Substitutions in a nanobody modelled against an Actinomyces oris Mce-associated membrane protein

The target was the Mce-associated membrane protein of Actinomyces oris, possibly a single domain of it.

Target sequence: MASIPKDLDAEQSQVIKAYVDYDRATWDAYRDMNGTTAVESVTTGDQYQAFKKVYDERAAAGQHVEGEASTAITSVQINPDRYSSTVTVCADETKVRLISQDGAQVPSDDLGHKISLAVSLIKNDQGWVVNYSSVESVDQC

Starting nanobody, numbered sequentially along the chain: QVQLVESGGGLVQAGGSLRLSCAASGSFYRIYRMGWYRQAPGKQRELVAAISLNGDTEYADSVKGRFTLSRDNAKNTVYLQMNSLKPEDTAVYYCNVRSGVDYWGQGTQVTVSS

Backbone model:
């Protein structure tokens, strides 16, 4: 992570860790293309299926990701119910590329941007997991 | 489950207008682009209009100046205002969401009578 908010309480720190684990697991899966098991434990089932649909399409095309994103976490909020939370981030993905089986860069409008995300998490019996993410802006953070 | 709900299609006389709506719901990895494609019988599906998250729009040459795409990010909804409709615009119109992969609606029929 490029930055994290200061003065976090213990619960907020657990939420941030859950997001960091999700971010690493999803990018590692797209880079390595060696399966998705590490992502399954850091997301809800619906979010896992959304992630996996993208993964499977890239796998079928023989594609993988190269490069690394630099992510700044700008806020964390625990909702009043204490079982849901929101993390906001600025993900600098400008060095991230989609690569074909023959090593050529695949044109992609999805990658290569700075992306502002609002990320929803929920707390289950094992801790916090990512429930969904929403792109709030492109190239404006 | 992902759902794309299209509405606003129908029968209209040439020179008329229609407004299509597509609301996207469900779990997406990330939504990067939303828009409309169309397919007439015996033809390939073609882009009509699309809008990226940064607000950049793309229109097919055949609809420029007549069709306007707008987006409500809070509702994950896009609208296609179709003015000055021609018989050549007759097709099934499909909502498209790009979210790492392409999602497609079931389609809504637009028929323009001469």

All structures and binding outcomes were predicted from models of the target and binder together, and none was measured.

Trial 1 made the substitution Ile31→Arg in the binder's CDR1 and came out far behind the starting design in the prediction. Ile31 had only grazed target Val135, and the variant could not be placed reliably on the target. A long, charged side chain may have been hard to accommodate beside that nonpolar residue.

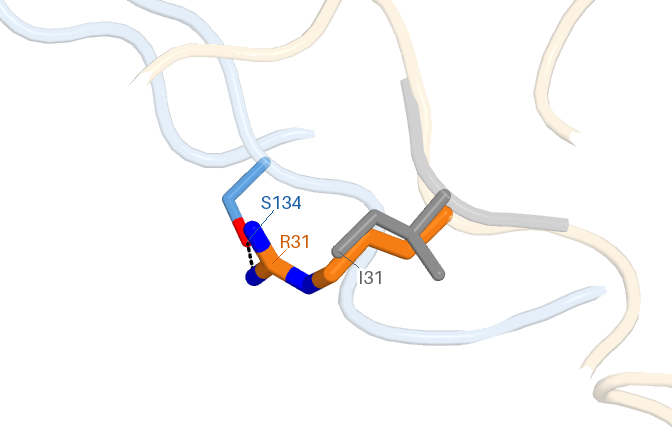
Ile31→Arg near target Ser134, with the old side chain in gray, the new one in orange and target residues in blue. In every panel, a dashed line is a polar contact in that particular model; the text follows the consensus of the predictions, so the two can differ.

In trial 2, Phe28→Met in CDR1 gave a weaker expected binder than the current lead, still the starting design. Phe28 had lightly contacted target Gln47, Ala50 and Ser133, and methionine retained only the latter two. Neighboring binder Tyr29 also lost its backbone hydrogen bond to Ser133, suggesting that the ring had helped position the loop.

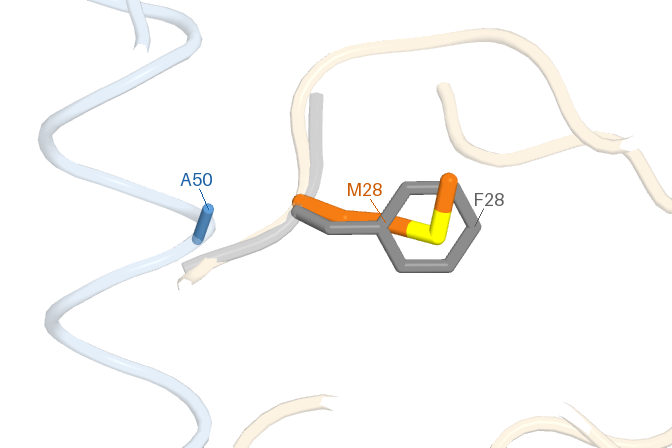
Phe28→Met with target Ala50.

Trial 3 combined Ser27→Asp and Tyr29→Arg in CDR1 with Leu53→Asn in CDR2, and fell far behind in the prediction. No dependable complex emerged. Ser27 had rested against target Asp46, where another aspartate could be repelled. Tyr29 had lain against target Tyr30, Ala50, Phe51 and Val54, and Leu53 against Val135, largely nonpolar surfaces that would suit charged or polar replacements poorly. Any of these substitutions could have been responsible.

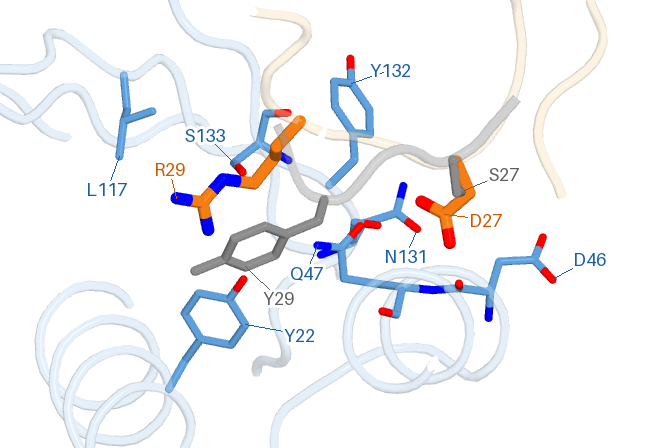
Tyr29→Arg and Ser27→Asp laid onto the earlier design's pose, with target residues including Tyr22, Asp46, Gln47 and Ser133.

Tyr103→Thr in CDR3, tested in trial 4, was expected to weaken binding. The tyrosine had leaned on target Lys53, whereas threonine made no lasting contact with the target. An aromatic ring can shelter a lysine's hydrocarbon chain, which the short threonine probably could not reach.

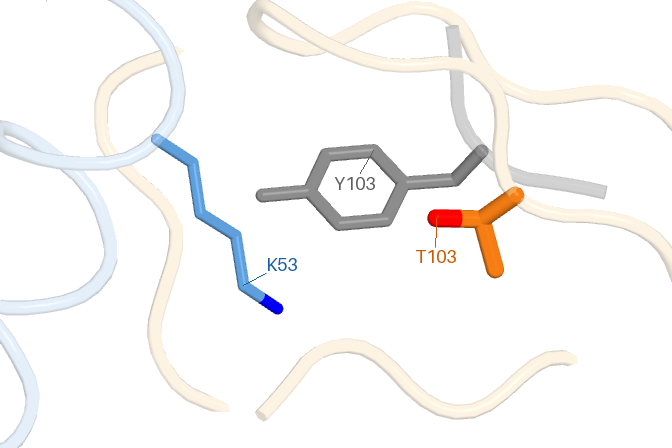
Tyr103→Thr with target Lys53.

Trial 5, Phe28→Tyr, came out behind in the prediction. The light contacts with target Gln47, Ala50 and Ser133 gave way to an uncertain binding position. The added hydroxyl may have been awkward to fit, although the contacts did not establish this.

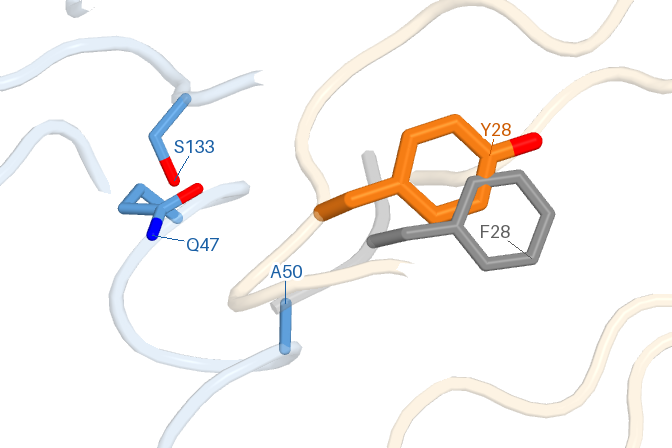
Phe28→Tyr with target Gln47, Ala50 and Ser133.

With Phe28→Leu, trial 6 yielded a weaker predicted binder, again without a reliable placement. Leucine preserved the nonpolar character but not the flat ring, so shape appeared to matter here despite how lightly Phe28 met the target.

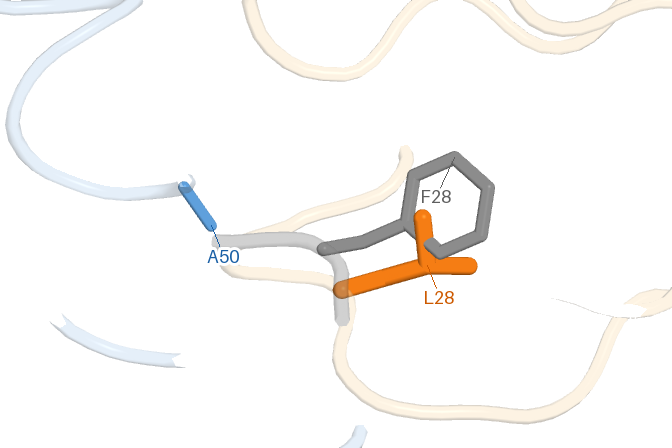
Phe28→Leu with target Ala50.

Trial 7 introduced Ile31→Met in CDR1, Glu58→Lys in CDR2 and Ser99→Ala in CDR3, and came out ahead in the prediction. Met31 grazed target Val135 as isoleucine had, and position 58 had no persistent target contact before or after. Ala99 kept the serine's slight contact with target Val54 and added another with Asp110, while binder Tyr32 gained packing against target Val138. A small adjustment of the loops may have helped, but no single substitution could be credited. All three were carried forward in the current lead.

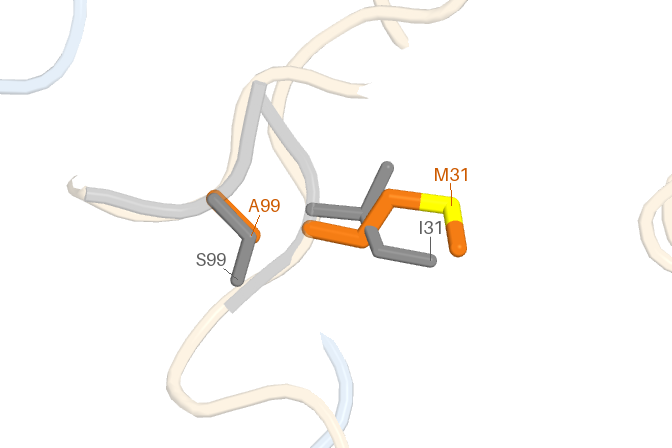
Ser99→Ala and Ile31→Met, with no target residue close enough to be drawn.

In trial 8, Tyr103→Asn finished about level with the current lead in the prediction and was not retained. Packing against target Lys53 dwindled to a glancing contact. The ring was therefore dispensable in this design, and the asparagine's residual contact may explain why it fared differently from threonine, though the two were tested on different leads.

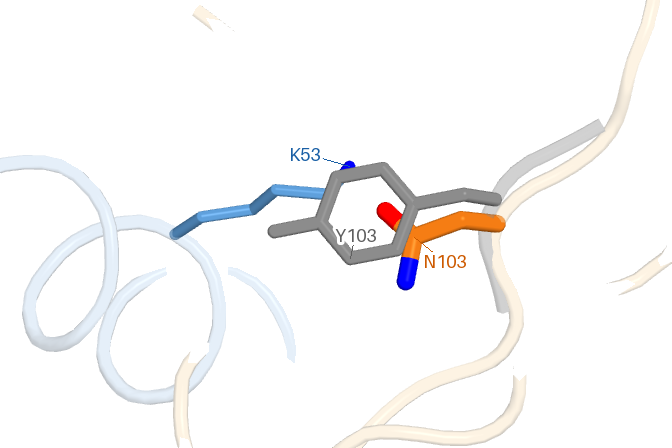
Tyr103→Asn with target Lys53.

Trial 9 applied Phe28→Met to the current lead and left expected binding essentially unchanged. This time methionine preserved the light contacts with target Gln47, Ala50 and Ser133, and no loss of the binder Tyr29 hydrogen bond appeared. Its effect seemed to depend on the surrounding sequence. Phe28 was kept.

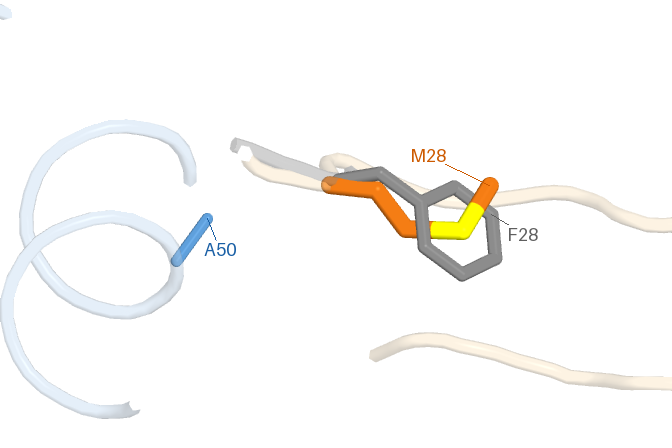
Phe28→Met with target Ala50.

Arg33→Lys in CDR1, the substitution in trial 10, made little difference to the prediction. Both residues formed a salt bridge with Asp109 in a target loop, suggesting that positive charge mattered more than the group supplying it. Arg33 stayed.

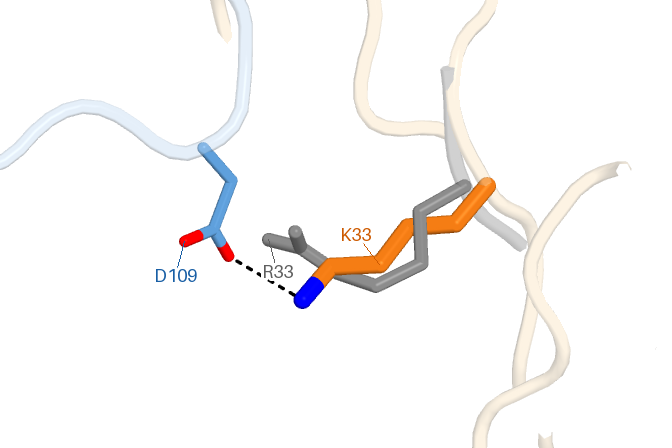
Arg33→Lys with target Asp109.

Trial 11 made Ser52→Thr in CDR2, and the variant was expected to be a stronger binder. Neither residue was in sustained contact with the target, so the contacts did not explain the gain. The branched threonine may have steadied the loop. This variant became the current lead.

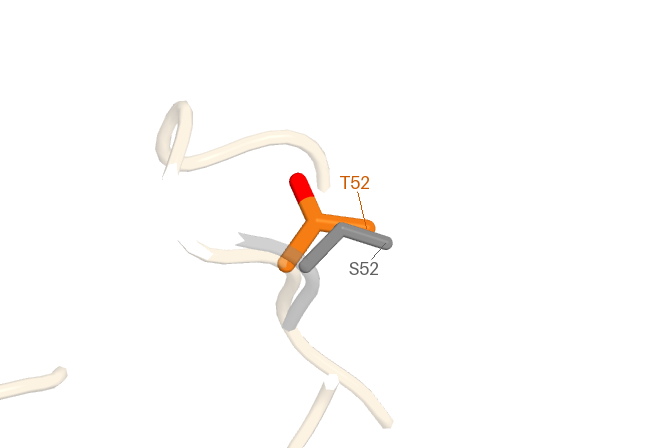
Ser52→Thr, with no target residue near enough to be drawn.

In trial 12, Arg30→Tyr in CDR1 came out far behind in the prediction. Tyrosine maintained the arginine's packing against target Leu117 and Val135 but could not replace its salt bridge with Glu93. Binder Tyr32 also lost a hydrogen bond to the backbone of target Asp109. The charge pair was probably an important anchor for which nonpolar contact alone could not compensate.

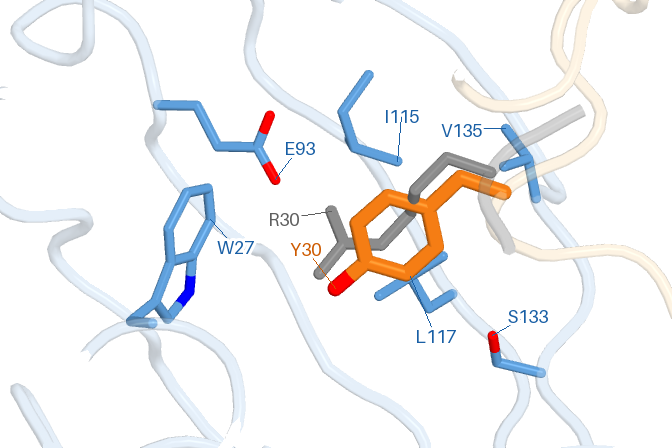
Arg30→Tyr with target residues including Glu93, Leu117 and Val135.

Leu53→Val in CDR2 put trial 13 ahead in the prediction. The contact shifted along a target strand from Val135 to Ser137, and binder Arg30 ceased to lie against target Leu117. The shorter side chain may have let CDR2 sit more comfortably beside the strand, outweighing the lost packing. Val53 joined the current lead.

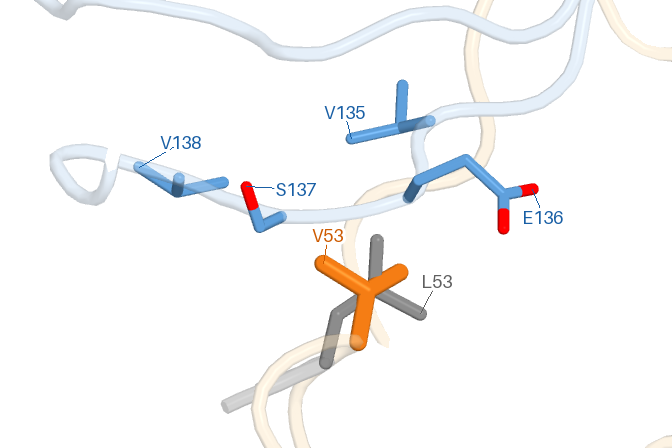
Leu53→Val with target Val135, Glu136, Ser137 and Val138.

Trial 14 paired Tyr32→Phe in CDR1 with the reversions Met31→Ile and Val53→Leu, giving a weaker expected binder. Position 31 still brushed target Val135. Phe32 kept the tyrosine's contacts with target Asp109 and Val138 and added Asp110 and His113, while Leu53 returned from Ser137 to Val135. Binder Arg30 regained target Leu117 but lost Val135, and binder Tyr29 lost target Phe51. The result was consistent with the earlier preference for Val53, but the individual effects could not be separated.

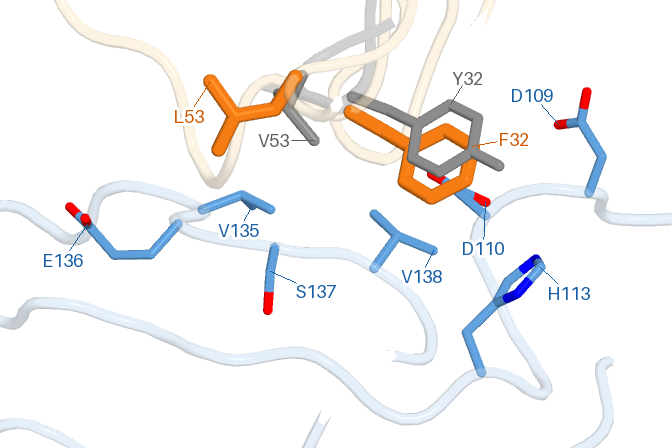
Tyr32→Phe and Val53→Leu with target residues including Asp109, His113, Val135 and Val138.

Trial 15 combined Arg30→Thr in CDR1, Asn54→Tyr in CDR2 and Val101→Lys in CDR3, and ended far behind in the prediction, with no trustworthy placement. Threonine removed the charge that had paired with target Glu93. Tyrosine put a bulky ring where Asn54 had nestled against target Val138 and hydrogen-bonded to its backbone. Val101 had met target Lys53, Val54 and Glu57, where lysine could be repelled by the first even if attracted to the last. Each was a plausible contributor.

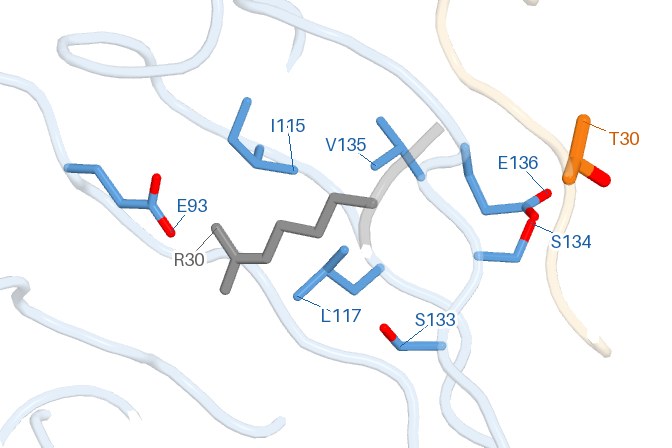
Arg30→Thr laid onto the earlier design's pose, with target residues including Glu93, Leu117 and Val135.

The best design overall came from trial 13 and carried Ile31→Met, Ser52→Thr, Leu53→Val, Glu58→Lys and Ser99→Ala. It came out far ahead of the starting design in the prediction, and its interface was modelled with confidence.

Final nanobody: QVQLVESGGGLVQAGGSLRLSCAASGSFYRMYRMGWYRQAPGKQRELVAAITVNGDTKYADSVKGRFTLSRDNAKNTVYLQMNSLKPEDTAVYYCNVRAGVDYWGQGTQVTVSS

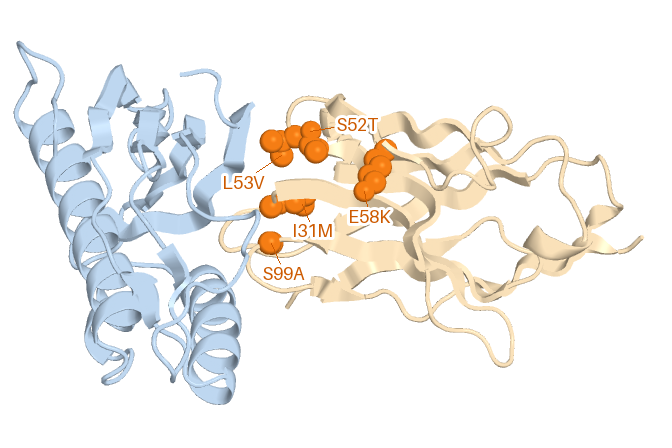
The final complex, with the target in pale blue, the binder in pale orange and side chains differing from the start as orange spheres.

Taken together, the predictions favored a binder that met the target's acidic residues with positive charges: Arg30 at Glu93, arginine or lysine at position 33 for Asp109, and Arg98 at Asp110, which also hydrogen-bonded to the backbone of binder Gly100. Binder Tyr29 covered target Tyr30, Phe51 and Val54, and binder Val101 met the helix bearing Lys53 and Glu57. Along the target's Val135 to Val138 strand, the favored CDR2 had compact Thr52 and Val53 beside a hydrogen-bonding Asn54, with binder Tyr32 also contacting Val138. Of these residues, Arg98 and Gly100 were never varied, and Tyr29, Tyr32, Asn54 and Val101 changed only in combinations, so their individual importance remained inferred.

The predictions argued most strongly against replacing the binder's Arg30 with an uncharged residue or placing arginine at position 31. They also disfavored tyrosine or leucine at position 28 and threonine at 103. The gains came from preserving the charge pairs and aromatic contacts while making mostly modest substitutions around them.